Nanobody design against a Jeotgalibacillus DUF309 domain-containing protein

This site posed a problem of mixed chemistry. On the DUF309 domain-containing protein from Jeotgalibacillus, a mostly helical surface placed nonpolar and aromatic side chains beside a run of glutamates, with lysines and arginines nearby. A binder had to cover the greasy parts without stranding charges away from water. All structures and outcomes here were predicted by a model, and none was checked by experiment.

Target sequence: MAVVHYPDAYVQFLVHFHGDRDYFECHEILEEYWKEHTDREKNSVWVGLIQLAVALYHHRRRNNKGAATMIRQSKQKITSFSPECEELALDSKDLIKLISEIEGAILTGSPYQSVVLPLTDSALIKVCKNECRRSGYTWGNDSNLSDPELIDRHKLRDRSEVISMRNQALLNRSKLNGGPERHE

Starting nanobody (VHH): QVQLVESGGGVVQAGGSLRLSCAASGSTEDISRMAWYRQAPGNVRRLVAAISSSGRRINYEDSVRGRFTISRDNAENTVSLQMNSLKPEDTAIYYCNVGGFDLDTGDFFESWGQGTQVTVSS

Here is the predicted structure of the unmutated complex.
Amino acid sequence: MAVVHYPDAYVQFLVHFHGDRDYFECHEILEEYWKEHTDREKNSVWVGLIQLAVALYHHRRRNNKGAATMIRQSKQKITSFSPECEELALDSKDLIKLISEIEGAILTGSPYQSVVLPLTDSALIKVCKNECRRSGYTWGNDSNLSDPELIDRHKLRDRSEVISMRNQALLNRSKLNGGPERHE
Amino acid sequence: QVQLVESGGGVVQAGGSLRLSCAASGSTEDISRMAWYRQAPGNVRRLVAAISSSGRRINYEDSVRGRFTISRDNAENTVSLQMNSLKPEDTAIYYCNVGGFDLDTGDFFESWGQGTQVTVSS
């Protein structure tokens, strides 16, 4: 079986999308890839993923109008380029369902919630988790939602939660942001 | 919708220095990448240096690495290129370039400056 190769930009997109939740960085990474390494076709899976990140960026900022515009455009592109989503190890049906749920939350004025993309390649997930760890992030499967949080780290000085404390400490480090070059 | 104004070009002796500056105005809030390109006579326009909005991702053409430094000031929407140890082969028209993705409309945009001449005499 041949090893599936993913562009480095896609791996970095996934790391920021699930690690530090830096959706602005997500869109810049894929925009640069799209500009330099594709035919710059706007009707593409890449632009659909950029629009998804931008929708979440707006939703978290409480710009529901911008979020609604972007999620709608993202949904249209992901639907149109389902085979390309599958080439990127995204379950296209689950992704469309997820995008529809995000759209519903935006339209009803529900608060932003972090999501996990429906990746289907365990080797890709492992690479992304390793990159998150190297960068001080915690990969945000449901563990971001069940992570005892950085706030809980301050509260967890007692020993009763020790059963998960080492896993929690790893997850809490992901909220220290960026890789080794991040601040100047 | 982004207007670019370059400055700082001129004539300089080999081994000298120049600082190019480019100020962006207009719809600047969505600018991501800022860059400098150059075009020598008879050649295509080529990337010299690029810098991401955070400043953390910087790329240099190999021939200028260690001699040129790109920087940006996001409060002033300005990108600069400090050019040291200039050589005659650095003679070119230098162009400011910015690009981005309009976060509200989903449109990509790119703008170019008019170019500023740098001439390095031996």
């Amino acid at each position: 079986m041949a090893v599936v190769h993913y562009p480095d930009a896609y791996v970095q997109f996934l790391v920021h999308f699930h690690g530090d939740r830096d959706y602005f960085e997500c869109h810049e990474i894929l925009e640069e890839y799209w500009k330099e390494h594709t035919d710059r076709e706007k009707n593409s899976v890449w632009v659909g993923l950029i629009q998804l990140a931008v929708a979440l960026y707006h939703h978290r900022r409480r710009n529901n109008k911008g979020a609604a515009t972007m999620i709608r455009q993202s949904k249209q592109k992901i639907t149109s380029f389902s085979p390309e989503c599958e080439e990127l190890a995204l379950d296209s049906k689950d992704l469309i369902k997820l995008i529809s749920e995000i759209e519903g939350a935006i339209l009803t004025g529900s608060p932003y919630q972090s999501v996990v993309l429906p990746l289907t390649d365990s080797a890709l997930i492992k690479v992304c988790k390793n990159e998150c760890r190297r960068s001080g992030y915690t990969w945000g499967n449901d563990s971001n939602l069940s992570d005892p949080e950085l706030i809980d780290r301050h509260k967890l000085r007692d020993r009763s939660e020790v059963i998960s404390m080492r896993n929690q400490a790893l997850l809490n480090r992901s909220k220290l942001n960026g890789g080794p070059e991040r601040h100047e | 919708q982004v207007q670019l104004v370059e400055s700082g070009g001129g004539v300089v002796q080999a081994g000298g220095s120049l600082r190019l500056s480019c100020a962006a105005s207009g719809s600047t809030e969505d600018i991501s990448r800022m860059a400098w390109y150059r075009q020598a006579p008879g050649n295509v326009r080529r990337l010299v240096a690029a810098i991401s909005s955070s400043g953390r991702r910087i790329n240099y053409e190999d021939s200028v690495r260690g001699r040129f430094t790109i920087s940006r000031d996001n409060a002033e929407n300005t990108v600069s290129l400090q050019m040291n140890s200039l050589k005659p082969e650095d003679t070119a028209i230098y162009y400011c370039n910015v690009g981005g993705f309009d976060l509200d409309t989903g449109d990509f945009f790119e703008s170019w400056g008019q170019g500023t001449q740098v001439t390095v005499s031996s």

Numbering is sequential along each chain and follows no antibody scheme. At the start, binder Phe101, Leu103 and Phe108, in the third binding loop (CDR3), covered the nonpolar surface, while CDR1 and CDR2 met the glutamates. Each variant added its mutations to the running best and was compared with it. Mutations came in pairs, so their individual effects could only be inferred.

1. Arg57Pro with Phe108Asp gave a large decline in predicted affinity. In CDR2, Arg57 had formed salt bridges with target Glu25 and Glu28, while binder Phe108 had rested against target Trp34, Val47 and Ile50. The variant could not be placed reliably, so its contacts were unknown. Losing a complementary charge and bringing a carboxylate to a nonpolar patch were both plausible costs. The starting design was kept.

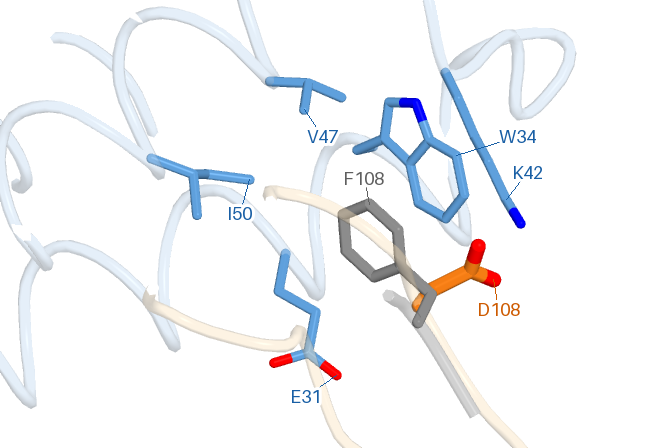
Phe108Asp, laid onto the earlier design's pose near target Trp34, Val47 and Ile50, with the old side chain gray, the new one orange and target residues blue. Dashes in these pictures mark polar contacts in a single prediction; a bond that most other predictions lack is treated as absent in the text.

2. The model estimated that Arg57Lys with Phe101Tyr left binding about the same. Binder Tyr101 kept contact with target His27, Ile50 and Val54, and exchanged packing on Met70 for a hydrogen bond to Gln51. Binder Lys57, though still positive, held neither of the arginine's salt bridges in the shifted pose. Gains and losses may have cancelled, and neither mutation was kept.

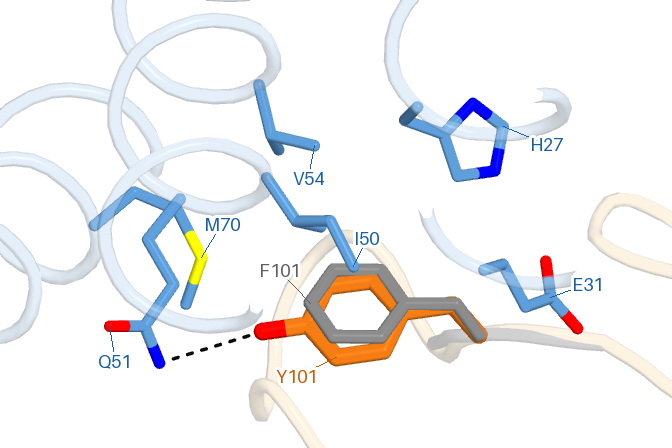
Phe101Tyr near target His27, Gln51 and Met70, with the old binder laid onto the new pose.

3. Following Ser54Glu and Leu103Tyr, the nanobody was expected to bind more tightly. In CDR2, Ser54 had lacked a steady partner, whereas Glu54 formed a salt bridge with target Arg153. As the pose shifted, binder Tyr103 gave up the leucine's contact with target Phe24, stayed against Val54 and Tyr57, added packing on His58 and His154, and hydrogen-bonded to His27. A ring with a polar tip seemed to suit this histidine-lined pocket. Both mutations were carried forward.

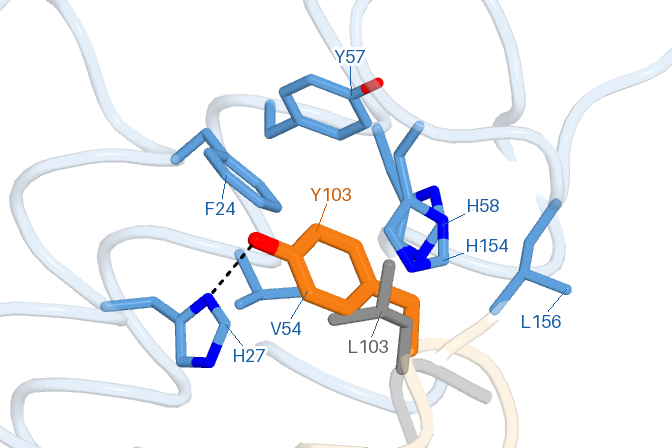
Leu103Tyr among target His27, Val54, Tyr57, His58 and His154.

4. With Glu29Ser and Arg33Leu in CDR1, the modelled complex was more stable. Binder Arg33 had formed salt bridges with target Glu32 and Glu36 but also lay against the positive Lys35. The leucine instead packed along target Glu31 and Glu32. Binder Ser29 grazed target Arg157, where the glutamate had made no lasting contact. Relief of charge repulsion may have outweighed the lost bridges. This variant became the running best.

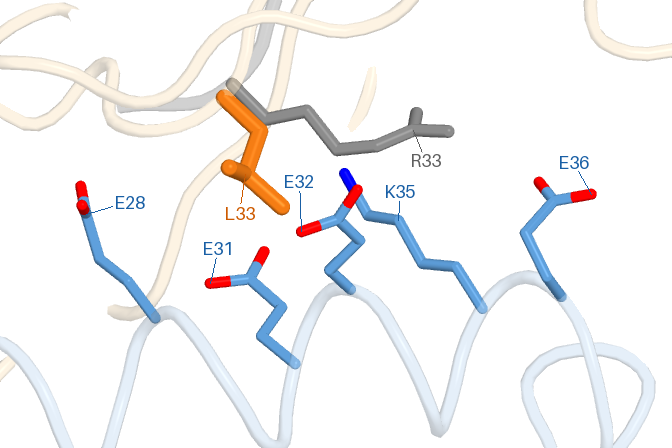
Arg33Leu beside target Glu31, Glu32, Lys35 and Glu36.

5. Gly106Gln with Phe108Tyr was predicted to be highly detrimental to binding. In CDR3, Gln106 pressed against target Gly66 and Met70, where glycine had only skimmed the surface. Binder Tyr108 hydrogen-bonded to target Glu31 but lost the phenylalanine's contacts with Lys42, Val47 and Ile50, and binder Phe101 left target Val54 and Met70. The new contacts apparently did not repay the lost nonpolar packing, and both mutations were dropped.

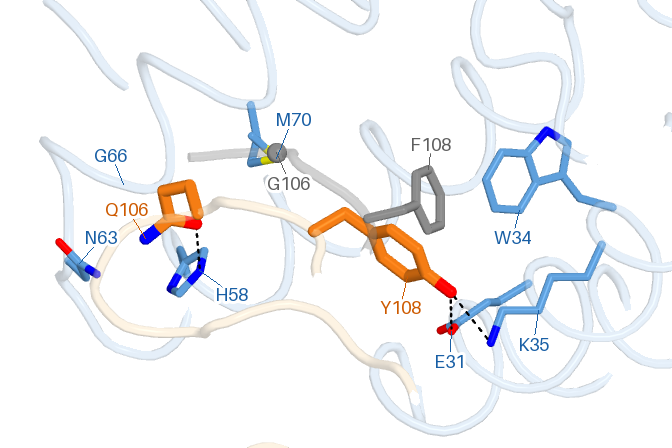
Phe108Tyr and Gly106Gln with target Glu31, Trp34, Gly66 and Met70.

6. Tyr103Met with Glu110Asp greatly weakened the computed interaction. Binder Met103 kept the backbone hydrogen bond to target His58 but lost the tyrosine's hydrogen bond to His27 and its packing on both residues. In CDR3, Asp110 preserved the salt bridge to target Arg40, though not the packing, which made the missing ring the likelier cause. The running best stood.

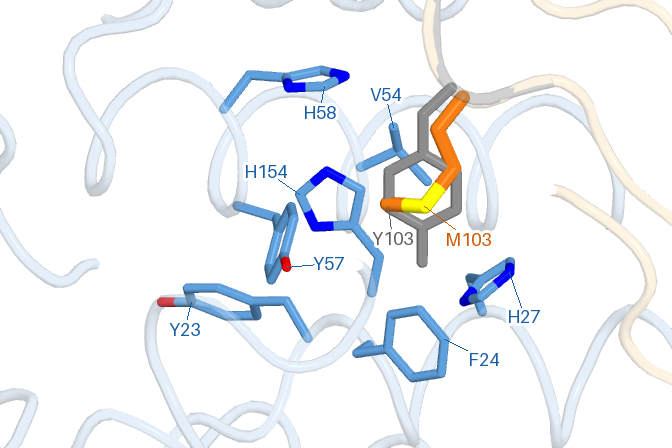
Tyr103Met among target Phe24, His27, Tyr57 and His58.

7. Phe109Leu with Glu110Asp brought an improvement in predicted affinity. Binder Asp110 both packed and paired with target Arg40, as the glutamate had. Its neighbour Leu109 brushed target Glu31, where phenylalanine had made no steady contact. These direct contacts explained little, but the loop may have settled better: binder Asn97 gained a hydrogen bond to target Lys35, and the backbone of binder Gly100 bonded to target Glu31. Both mutations were carried forward.

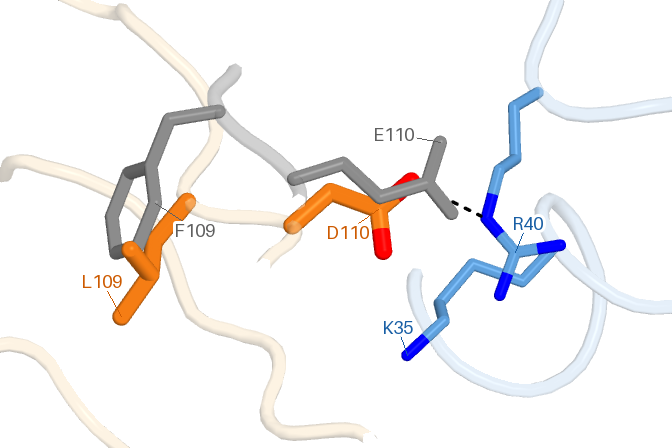
Glu110Asp and Phe109Leu with target Lys35 and Arg40.

8. The model estimated that Gly55Tyr with Gly106Met sharply diminished binding. Position 55 in CDR2 had no stable contact before or after. Binder Met106 lay against target His58, Gly66, Thr69 and Met70, far more than the glycine had, but the pose moved and binder Phe101 lost target Ile50. Either glycine may have allowed a backbone shape or close approach that a bulky residue could not. Neither mutation was kept.

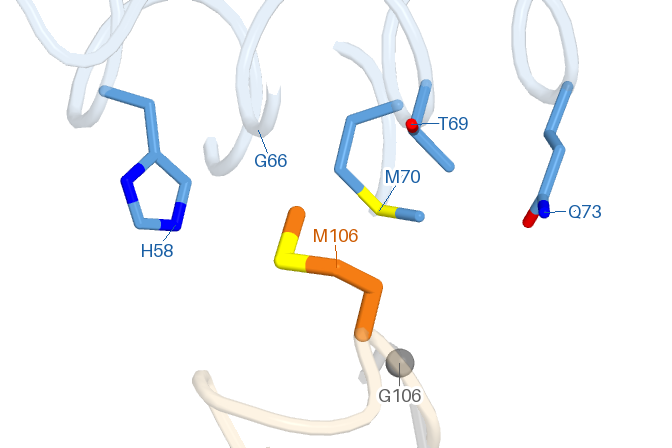
Gly106Met near target His58, Gly66, Thr69 and Met70.

9. Following Thr105Ser and Gly106Arg, the nanobody was expected to bind much less tightly. In CDR3, Ser105 lost the backbone hydrogen bond that threonine had made to target Gln73. Binder Arg106 lay on target Thr69 and Met70 with no salt bridge to offset its charge. The pose shifted, again suggesting little room at the glycine's position, and the variant was discarded.

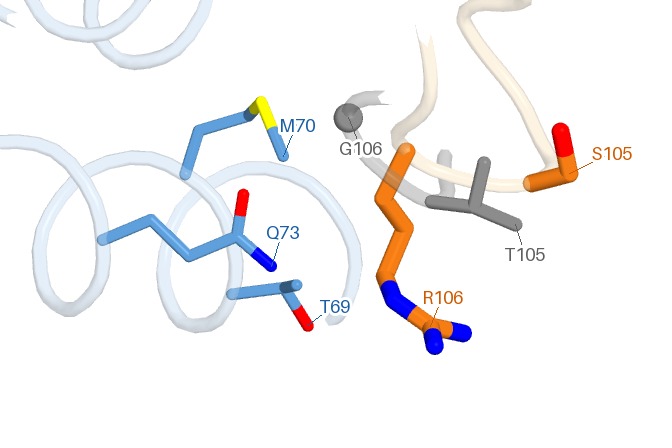
Gly106Arg and Thr105Ser beside target Thr69, Met70 and Gln73.

10. With Asp30Ser and Tyr103Asn, the modelled complex was less stable. In CDR1, the serine gave up only glancing contacts with target His154 and Arg157. Binder Asn103 still touched target His154 and made a backbone hydrogen bond to Asn63, but it lost His27, Val54, Tyr57 and His58 as the pose changed. The small amide probably could not fill the tyrosine's pocket. The running best was unchanged.

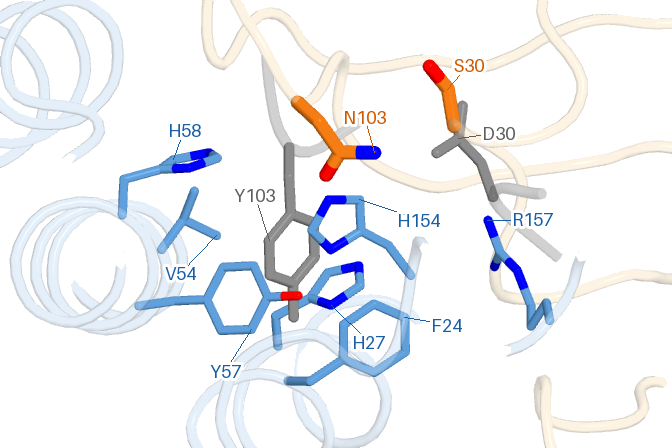
Tyr103Asn and Asp30Ser with target His27, Tyr57, His154 and Arg157.

11. Ser29Phe with Asp110Tyr was predicted to be detrimental to binding. In the running best, Ser29 had made a backbone hydrogen bond to target Arg157 and touched Asp158, while the phenylalanine found no regular partner. Binder Tyr110 traded the salt bridge with target Arg40 for a hydrogen bond to Glu31 and packing on Lys35. In the shifted pose, the rings seemed poor substitutes for those polar links. Both were dropped.

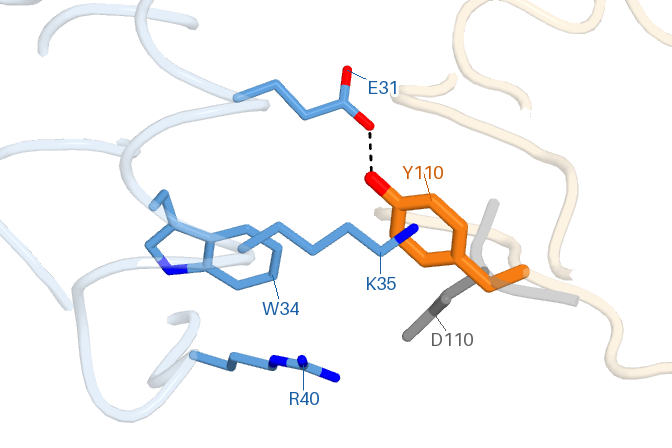
Asp110Tyr near target Glu31, Lys35 and Arg40.

12. Glu54Ser with Tyr103Gly weakened the computed interaction. Restoring serine at binder position 54 removed the salt bridge to target Arg153, along with a close approach to the like-charged Glu149. Binder Gly103 had no side chain to fill the pocket, and in the altered pose binder Phe101 lost target Ile50 and Met70. Both mutations may have contributed, and neither was retained.

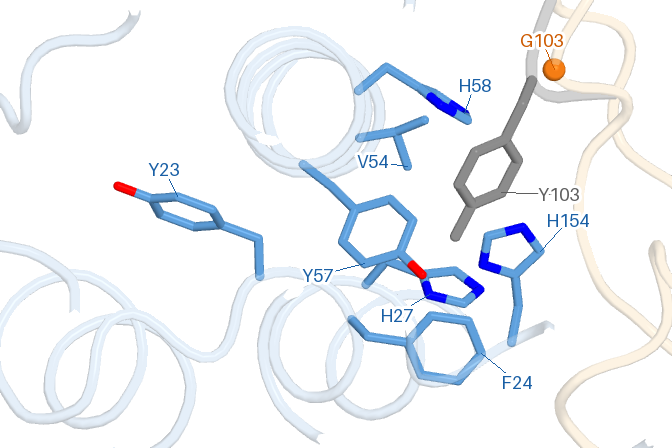
Tyr103Gly among target His27, Val54, Tyr57 and His58.

13. Thr28Ser with Ser52Met gave a steep decline in predicted affinity. In CDR1, Ser28 lost only a faint contact with target Glu161. In CDR2, Met52 packed against target Glu28, which serine had scarcely reached. Meanwhile binder Leu33 lost target Glu31 and Glu32, and binder Ser53 lost target Phe24, so the longer side chain may have crowded its neighbours. The variant was set aside.

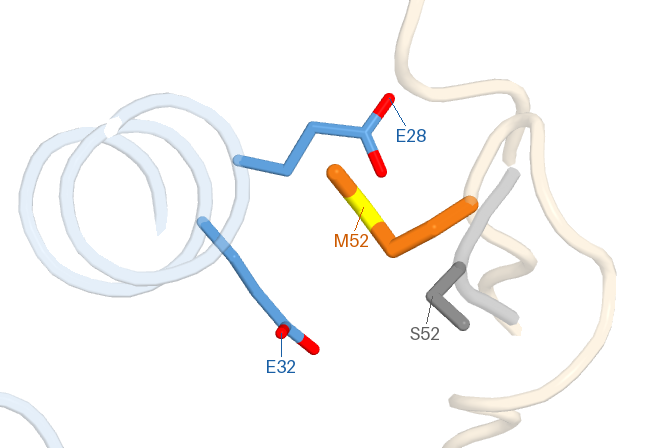
Ser52Met beside target Glu28 and Glu32.

14. The model estimated that Tyr103His with Thr105Ser diminished binding. The pose shifted, leaving binder His103 against target His58, with a backbone hydrogen bond to Asn63, but away from His27, Val54, Tyr57 and His154. Binder Ser105 again lacked the bond to target Gln73. A smaller, more polar ring appeared unable to stand in for tyrosine, although the serine may have shared the cost. Neither was kept.

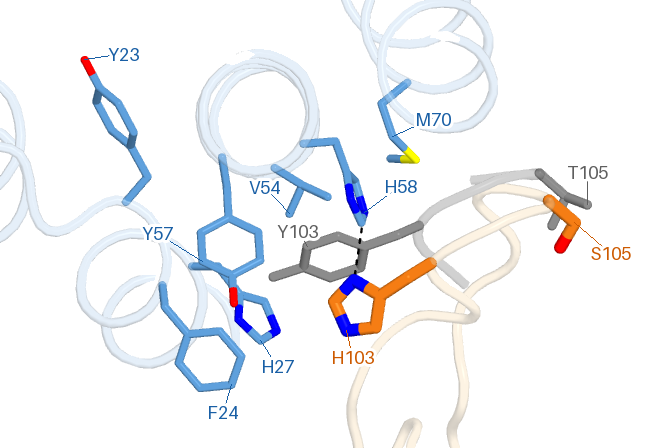
Tyr103His and Thr105Ser with target His27, Tyr57, His58 and Met70.

15. Following Gly99Ala and Tyr103Arg, the nanobody was expected to bind far less tightly. In CDR3, Ala99 made firmer contact with target Lys35 than glycine had, but the pose moved and neighbouring Gly100 lost its backbone bond to target Glu31. Binder Arg103 touched target Phe24 and Val54, lost His27, Tyr57 and His154, and formed no salt bridge. An unpaired charge in this pocket was probably costly. The running best stood.

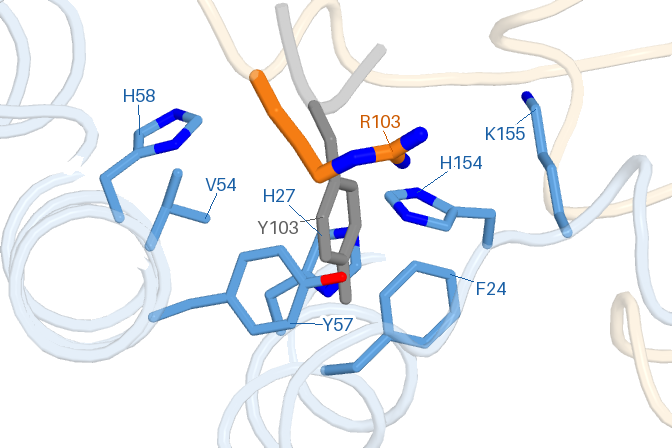
Tyr103Arg among target Phe24, His27, Val54 and His58.

16. With Ser53Arg and Tyr103Met, the modelled complex was much less stable. In CDR2, Arg53 replaced the serine's hydrogen bonds to target Glu28 with a salt bridge, but it also pressed on the like-charged Arg157, which lost its backbone hydrogen bonds with binder Ser29 and Ile31. Binder Met103 lacked the hydrogen bond to target His27 and the packing on His58 and His154. Repulsion may have compounded a poorer fit, and both mutations were dropped.

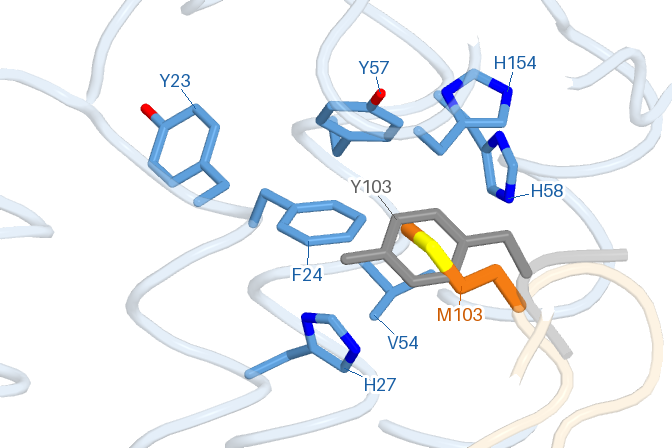
Tyr103Met with target Phe24, His27, Val54 and His154.

17. Ser29Arg with Phe108Leu was predicted to be unfavorable for binding. Binder Arg29 only grazed target Arg157, losing the serine's backbone bond to it and the contact with Asp158. Binder Leu108 still met target Glu31, Trp34, Lys42 and Val47 but no longer reached Ile50. This suggested that size mattered here as well as nonpolar character. The variant was not retained.

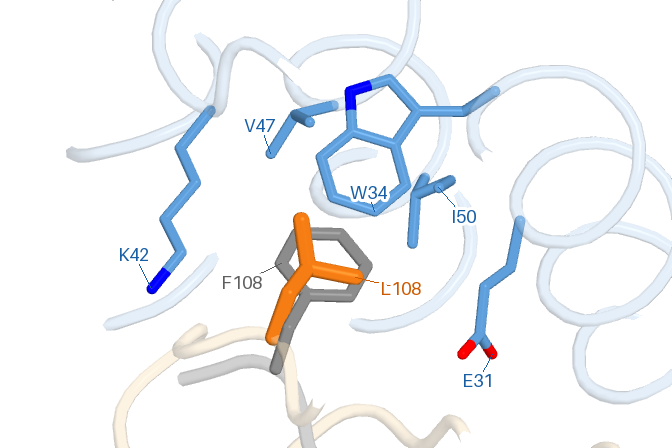
Phe108Leu against target Trp34, Lys42, Val47 and Ile50.

18. Gly100Gln with Tyr103Phe greatly weakened the computed interaction. Binder Phe103 kept most of the tyrosine's packing but, lacking the hydroxyl, made no hydrogen bond to target His27. Also in CDR3, Gln100 lost the glycine's backbone bond to target Glu31. Either loss could have mattered, so the hydroxyl's own worth remained unresolved. Neither mutation was kept.

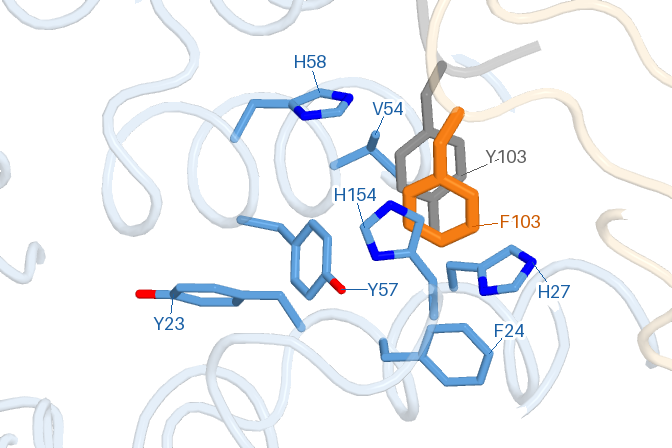
Tyr103Phe among target His27, Val54, Tyr57 and His154.

The best design overall was variant 7, which carried Glu29Ser, Arg33Leu, Ser54Glu, Leu103Tyr, Phe109Leu and Glu110Asp. It was predicted to bind far better than the starting nanobody, and its interface was modelled with confidence.

Final sequence: QVQLVESGGGVVQAGGSLRLSCAASGSTSDISLMAWYRQAPGNVRRLVAAISSEGRRINYEDSVRGRFTISRDNAENTVSLQMNSLKPEDTAIYYCNVGGFDYDTGDFLDSWGQGTQVTVSS

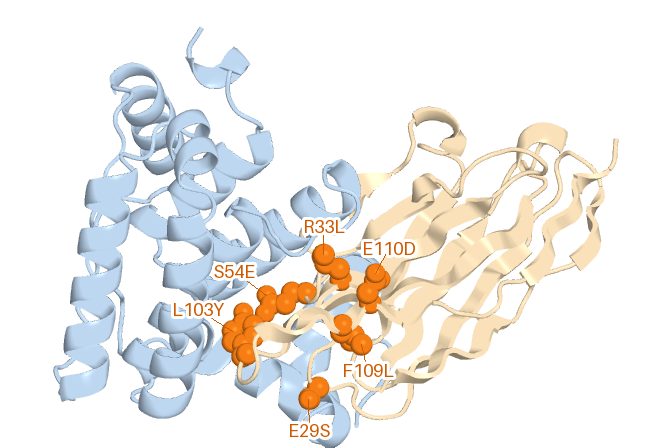
The final complex, with the target pale blue, the binder pale orange and side chains that differ from the start as orange spheres.

The predictions favored an aromatic core in CDR3. Binder Phe101 covered target His27, Ile50, Val54 and Met70, and tyrosine appeared tolerable there. Binder Phe108 covered target Trp34, Val47 and Ile50, while binder Tyr103 filled the histidine-lined pocket and hydrogen-bonded to target His27. Every variant that replaced Tyr103 or Phe108 fared worse, though always with a second mutation present.

Around that core, the favored design matched charges locally: binder Arg57 with target Glu25 and Glu32, binder Glu54 with target Arg153, and binder Asp110 with target Arg40. It placed an uncharged leucine at position 33, where the target's acids and a lysine lay close together. Backbone hydrogen bonds tied binder Ser29 and Ile31 to target Arg157, binder Gly100 to target Glu31, and binder Thr105 to target Gln73.

The predictions argued against enlarging binder Gly99, Gly100 and Gly106 or Ser29, Ser52 and Ser53, and against putting charges in the aromatic positions 103 and 108. Larger side chains often made new contacts while established ones disappeared elsewhere, so the models favored keeping small residues around the aromatic core.